# Reshaping a nanobody interface against an archaeal acylphosphatase

The starting design is a 117-residue nanobody (VHH) that sits against a helix and the neighbouring loop and strand residues of its target, the acylphosphatase of a Candidatus Woesearchaeota archaeon. Every structure and binding effect described here comes from computation, not experiment.

Target sequence: MITAQIIINGLVQGVSFRYYTKKTALSLGLTGFVKNLKDGSVEIVVRGNKDNINKLINWCKKGSEQAKVENVKIKEINLIEKFNLFEIRY

Starting design: QVQLAESGGGLVQPGGSLRLSCSASGGTFSRFIMGWYRQAPGKQRELVASILPGPDGITNYADSVKGRFTISRDNVEKRVYLEMNNLKPEDTAVYYCNAEDPDGDYWGQGTQVTVSS

Folding the sequences together gives this model.
């Protein structure tokens, strides 16, 4: 059980990236959130099984059909916050 | 234009059961991630259950309701349900049906559930 921050750069906003992130994360039983950042990137904070988080990361390298992912930065983090499910934050 | 309508709320004693229903119209129901949120007075709205689109409809539950609540969907009738069993006073809230698709998210008006002796 780990918590990771994933930052995705590229053409990743306005391309349904957050919807498909949520769908993928829920299918893997992961908790956390995905949100658009003001600099045009997408942030994911995700908690769960390491192997399933790696599956989500692999998906992020391609992203949604209209996305053009240029860079994926991953950092394992410690957070006190508990997450009920996986949600889109605004 | 997507519209969601909830029903089935009400007043129930602790330990009781209720079944919430949500009908959806418009949009492409087969693409909706459906969910039930709740908001108690003075608290933030929280997601309590979700069901993914697709034939196997993967479900997820918040820990506070796991084992007591069941979400299900009827893709033919475009409905989603929340069966709530062993209700507790802390389940008292307005319950909202939510749908998300690639283009956005959509909300019902909410239905009140009150658990009180």

Residues are numbered sequentially along each chain, not by an antibody scheme.

All three of the binder's complementarity-determining regions (CDRs) meet the target helix. In CDR1, Arg31 reaches Tyr19 and Tyr20, while Ile33 rests on Tyr19, Lys22 and Lys23. In CDR2, Leu52 covers Lys23, Leu26 and Ser27, and Ile58 also meets Ser27. In CDR3, Glu100 forms a salt bridge with Lys22, and Pro102 lies against both tyrosines. Beside the helix, the binder's framework contacts target Asn84, Leu85 and Glu87.

Each variant is built on the running best, initially the starting design, and compared with it.

## CDR1 and CDR2 along the helix

The first variant changes binder arginine 31 to lysine and serine 50 to threonine. The bottom line is much improved predicted binding. Lys31 keeps the backbone hydrogen bond to target Tyr19 but gives up arginine's bond to Tyr20. In CDR2, Ser50 only grazes target Leu26 and Leu85, whereas Thr50 sits against Leu26. Threonine's extra methyl group plausibly suits that hydrophobic side chain, although the two substitutions cannot be credited separately. Both enter the running best.

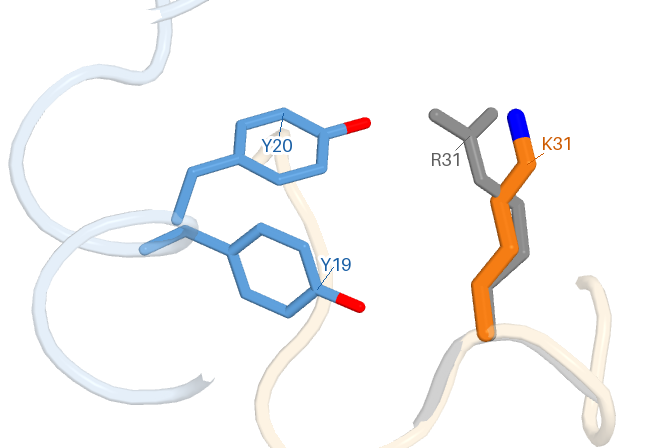
Arginine 31 to lysine beside target Tyr19 and Tyr20, with the old side chain in gray, the new one in orange and target residues in blue. Throughout, dashed lines are the polar contacts of just the one model drawn; a bond that most other predictions lack is treated as absent in the text.

Incorporating isoleucine 33 to leucine and threonine 50 to serine is predicted to reduce affinity sharply. Leu33 keeps target Lys22 and Lys23 but trades Tyr19 for Leu26, which Ser50 now scarcely reaches. New contacts elsewhere, including a hydrogen bond from binder Tyr37 to target Lys22, do not compensate. Either substitution could loosen the fit along the helix, and neither is kept.

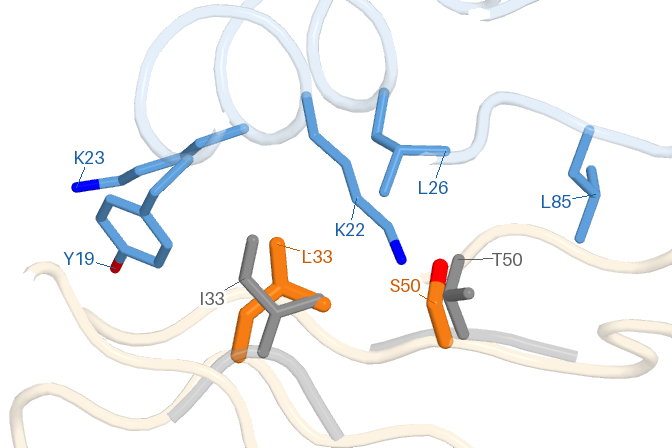
Isoleucine 33 to leucine and threonine 50 to serine, with target Tyr19, Lys22, Lys23, Leu26 and Leu85.

## CDR3 opposite target Lys22

With glutamate 100 changed to aspartate, the binder is expected to hold the target more avidly than the running best. Glu100 both leans on target Lys22 and pairs with its charge, while Asp100 keeps just the salt bridge. Being one methylene shorter, aspartate may make the same ion pair with less flexibility to lose on binding. Asp100 is carried forward.

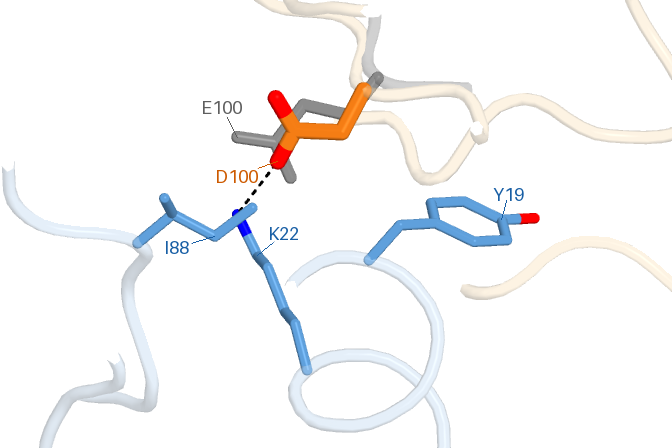
Glutamate 100 to aspartate, with target Tyr19, Lys22 and Ile88.

## CDR2 and CDR3 at the ends of the helix

The predicted effect of isoleucine 58 to serine with aspartate 101 to isoleucine is that binding gets much weaker. Ile58 rests on target Ser27, but the smaller Ser58 finds no lasting partner, and position 101 only brushes target Tyr19 with either side chain. Binder Asp56 gains a hydrogen bond to Ser27, yet binder Ile33, Leu47 and Asp105 lose contacts with target Lys22, Asn84 and Tyr90, respectively. The disturbance appears to spread across the interface, and the variant is dropped.

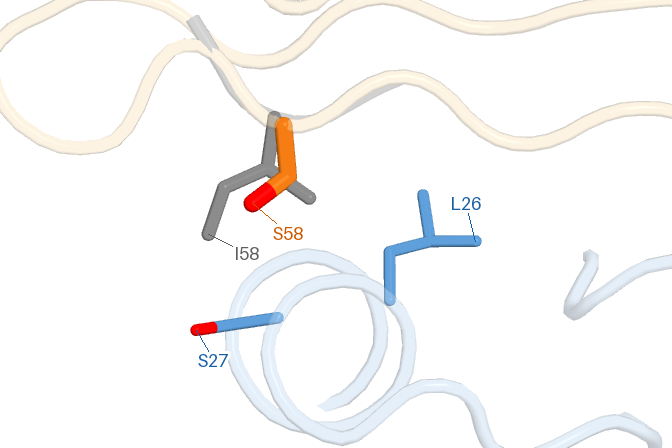
Isoleucine 58 to serine, with target Leu26 and Ser27.

For leucine 52 to tryptophan with proline 102 to tyrosine, computed binding strength is far lower than for the running best. Leu52 normally fits against target Lys23, Leu26 and Ser27, while Pro102 lies on Tyr19 and makes a backbone hydrogen bond to Ser16. The variant cannot be placed reliably on the target, so crowding by the aromatic rings is only a possible cause. The running best stands.

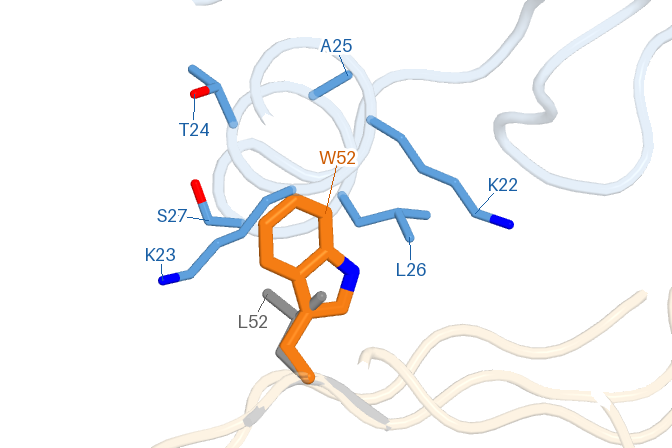
Leucine 52 to tryptophan, laid onto the earlier design's pose, with target residues Lys22 through Ser27.

Changing threonine 50 to serine and proline 53 to valine comes down to much poorer predicted binding. The pair removes the methyl group of a residue that meets target Leu26, along with a proline that only skims Tyr19 and Lys23. Proline restricts the backbone and might help shape CDR2, but there is no dependable bound model to test that idea. Both substitutions are discarded.

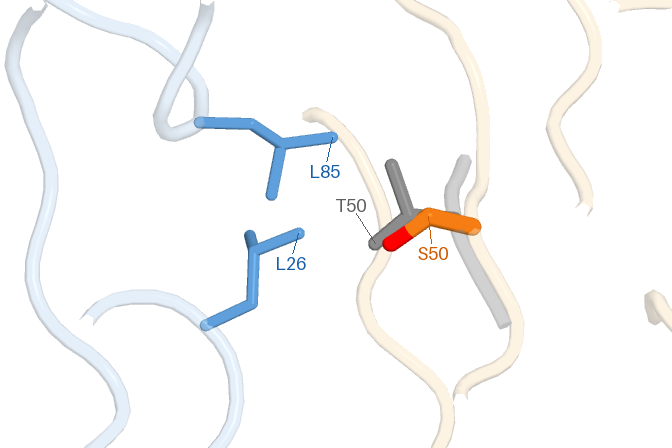
Threonine 50 to serine, with target Leu26 and Leu85.

## The margins of CDR1 and CDR3

Introducing threonine 28 to aspartate and asparagine 98 to histidine is expected to boost affinity. Position 28 has no persistent target contact before or after, and position 98 stays at the fringe of target Lys22. Elsewhere, binder Tyr37 settles against target Glu87, while binder Asp105 loses its hydrogen bond to Tyr90. These contacts do not clearly explain the gain. Both substitutions join the running best.

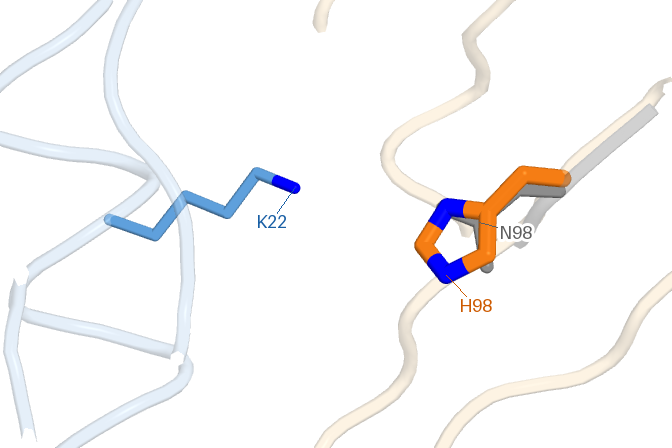
Asparagine 98 to histidine, with target Lys22.

## Side chains facing the middle of the helix

With leucine 52 changed to methionine, the binder is predicted to bind far less avidly than the running best. Met52 still meets target Lys23 and Leu26 but no longer Ser27, and the backbone hydrogen bond between binder Leu47 and target Asn84 disappears. Both side chains are hydrophobic, which suggests that leucine's branched shape fits better than a flexible, unbranched chain. Leu52 stays.

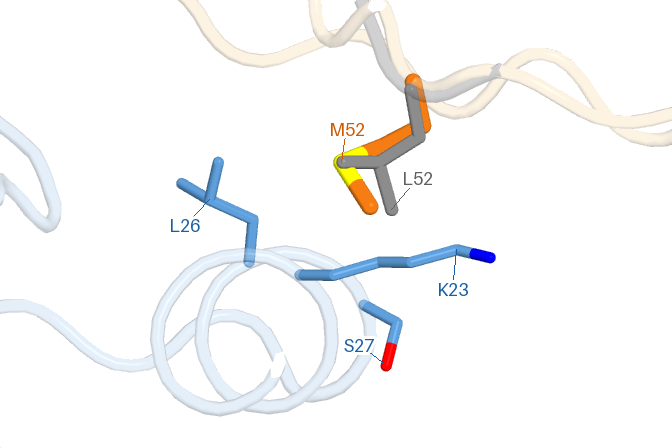
Leucine 52 to methionine, with target Lys23, Leu26 and Ser27.

The modelled effect of isoleucine 33 to leucine, now on its own, is much weaker binding. Ile33 touches target Tyr19, Lys22 and Lys23 together, whereas the Leu33 variant has no trustworthy placement. Leucine is therefore unfavorable even with Thr50 present. Because the two side chains are isomers, the preference probably reflects where they branch. Ile33 is retained.

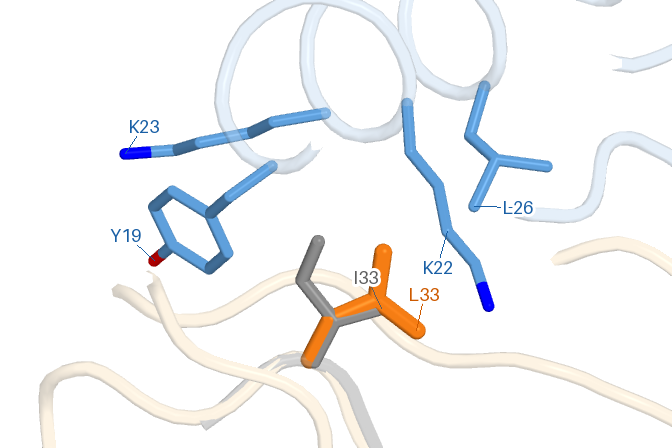
Isoleucine 33 to leucine, laid onto the earlier design's pose, with target Tyr19, Lys22, Lys23 and Leu26.

Predicted binding strength for the isoleucine 33 to tyrosine variant falls far below that of the running best. No convincing complex emerges. A large ring with a hydroxyl group may not fit where isoleucine nestles among target Tyr19 and the two lysines, and the variant is set aside.

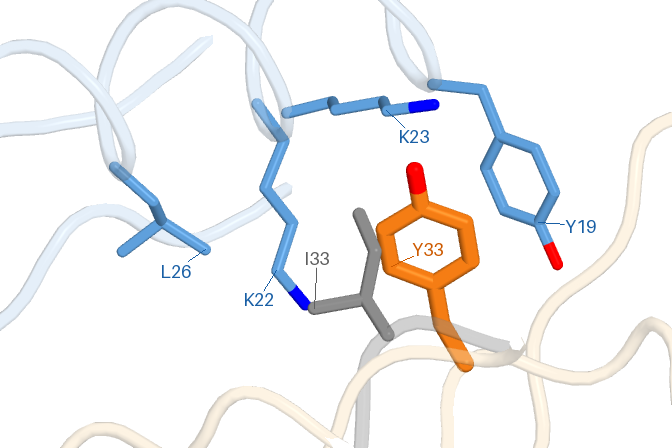
Isoleucine 33 to tyrosine, with target Tyr19, Lys22, Lys23 and Leu26.

For aspartate 100 to serine, the computed verdict is much poorer binding. Ser100 forms a hydrogen bond to target Tyr19 in place of the salt bridge to Lys22, and binder Tyr37 and Leu47 both lose their packing against target Glu87. A neutral hydrogen bond appears to be a poor replacement for the charge pair, so Asp100 remains.

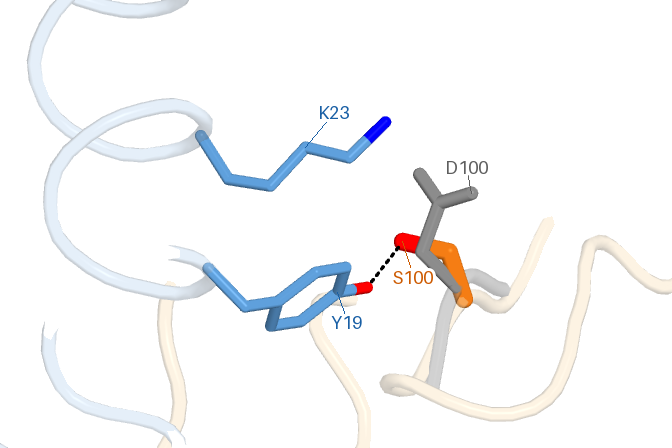
Aspartate 100 to serine, with the old binder laid onto the new pose beside target Tyr19 and Lys23.

Incorporating isoleucine 33 to phenylalanine and aspartate 100 to leucine is expected to cut affinity greatly. Both original residues engage target Lys22, one through packing and the other through charge. The new contacts are uncertain because the model does not settle on a binding position, but added bulk and a missing acid are each plausible causes. Neither substitution is adopted.

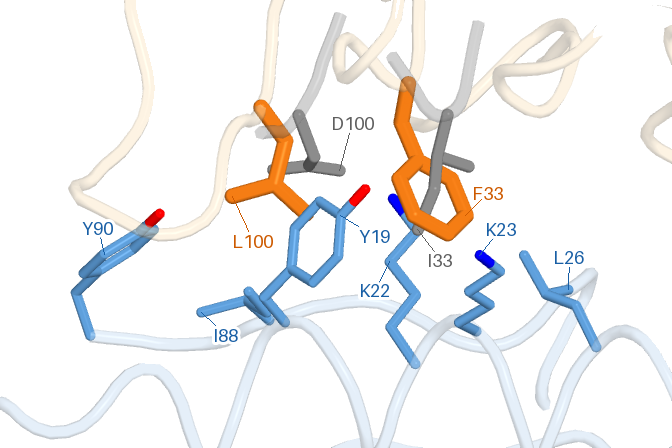
Isoleucine 33 to phenylalanine and aspartate 100 to leucine, with target Tyr19, Lys22, Lys23, Leu26, Ile88 and Tyr90.

## The helix and its surroundings

The binder with leucine 52 to lysine and glycine 104 to leucine should, by prediction, bind far less avidly than the running best. Its bound arrangement is unresolved. Lys52 would bring a positive charge close to target Lys23, and although Gly104 makes no stable target contact, replacing it could restrict the CDR3 backbone. The running best is unchanged.

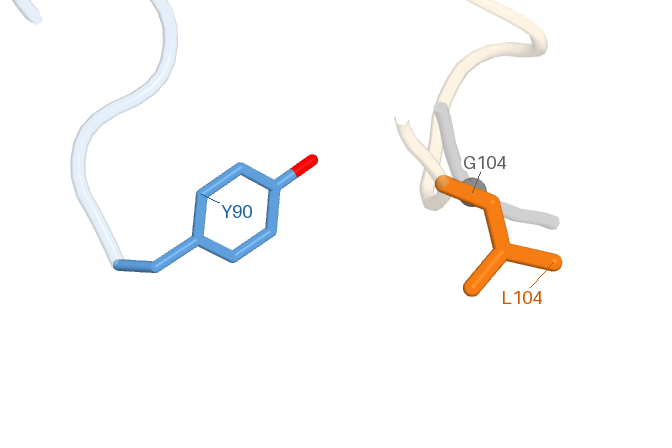
Glycine 104 to leucine, laid onto the earlier design's pose, with target Tyr90.

The expected effect of isoleucine 33 to threonine is that binding becomes much weaker. Threonine branches at the same carbon as isoleucine but is smaller and polar, so it may cover target Tyr19, Lys22 and Lys23 inadequately. Without a reliable complex, that remains an inference. Ile33 stays in place.

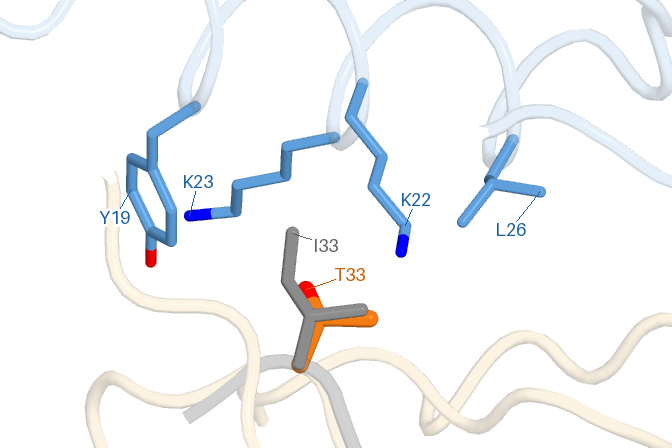
Isoleucine 33 to threonine, laid onto the earlier design's pose, with target Tyr19, Lys22, Lys23 and Leu26.

With leucine 52 to tyrosine and proline 102 to phenylalanine, modelled binding strength is far lower than for the running best. As with the earlier aromatic pair at these positions, the binder finds no credible seat. The rings may be too bulky near target Leu26 or Tyr19, or CDR3 may need proline's rigidity. The pair is not kept.

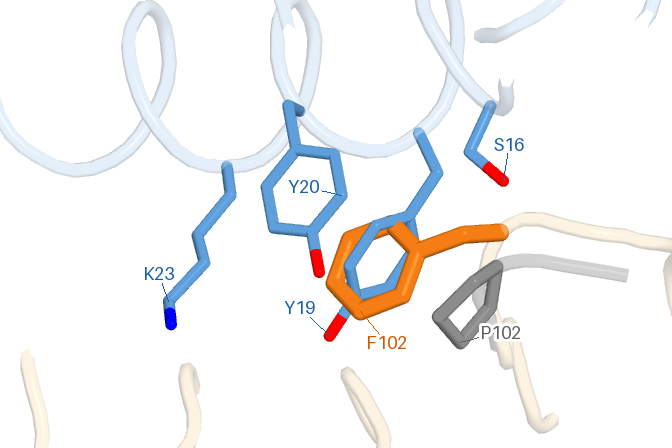
Proline 102 to phenylalanine, laid onto the earlier design's pose, with target Ser16, Tyr19, Tyr20 and Lys23.

The upshot of leucine 52 to proline with aspartate 100 to threonine is much poorer predicted binding. Pro52 loses leucine's hold on target Lys23, Leu26 and Ser27. Thr100 forms no salt bridge and only grazes target Tyr19, Lys22 and Ile88. Binder Asn60 also stops resting on Leu26, although binder Asp105 regains its hydrogen bond to Tyr90. Weakening two attachments to the helix at once probably accounts for the result, and the variant is rejected.

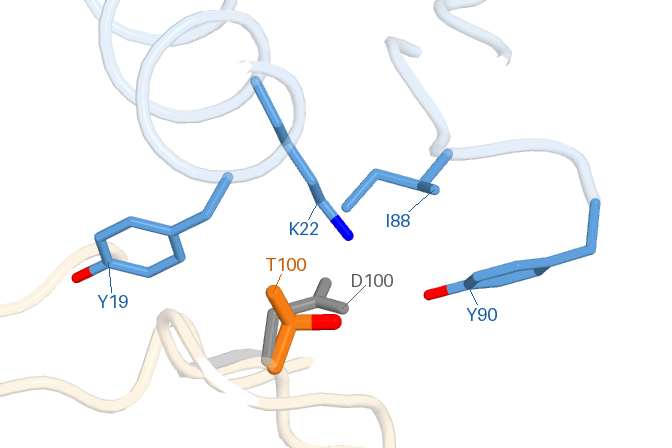
Aspartate 100 to threonine, with target Tyr19, Lys22, Ile88 and Tyr90.

## The interface as a whole

The best design overall combines threonine 28 to aspartate, arginine 31 to lysine, serine 50 to threonine, asparagine 98 to histidine and glutamate 100 to aspartate. It is predicted to bind far better than the starting design, and its interface is modelled with confidence.

Final design: QVQLAESGGGLVQPGGSLRLSCSASGGDFSKFIMGWYRQAPGKQRELVATILPGPDGITNYADSVKGRFTISRDNVEKRVYLEMNNLKPEDTAVYYCHADDPDGDYWGQGTQVTVSS

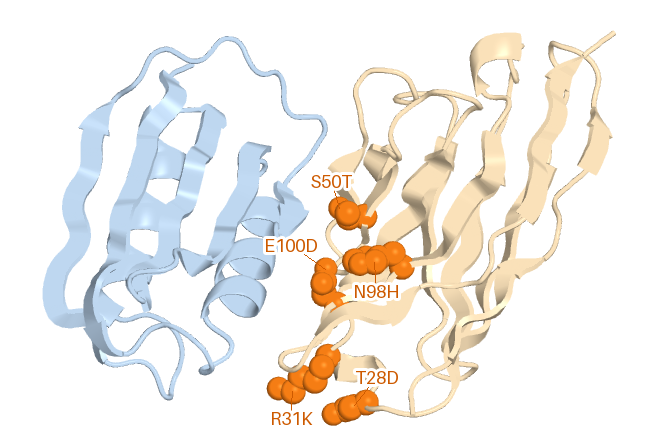
The final complex, with the target in pale blue, the binder in pale orange and side chains that differ from the start as orange spheres.

The predictions favor a binder that covers the target helix with closely fitting aliphatic side chains and offers Lys22 a short acid. The clearest evidence comes from single substitutions: isoleucine at 33 outperforms leucine, tyrosine and threonine; leucine at 52 outperforms methionine; and aspartate at 100 outperforms glutamate and serine.

Paired substitutions give less direct support for binder Thr50 against target Leu26, Ile58 against Ser27, and Pro102 against Ser16 and Tyr19. The binder's Asp28, Lys31 and His98 belong to favored pairs, but their individual contributions are unknown. Its framework residues Tyr37, Glu46, Leu47, Asn60 and Ala62, which no variant alters, complete the interface around target Asn84, Leu85 and Glu87.

The predictions argue against removing the negative charge at binder position 100, placing aromatic rings at 33, or placing them at 52 and 102 together. At 33 and 52, even conservative hydrophobic substitutions are costly in the models, so this helix appears to select for side-chain shape as well as hydrophobicity.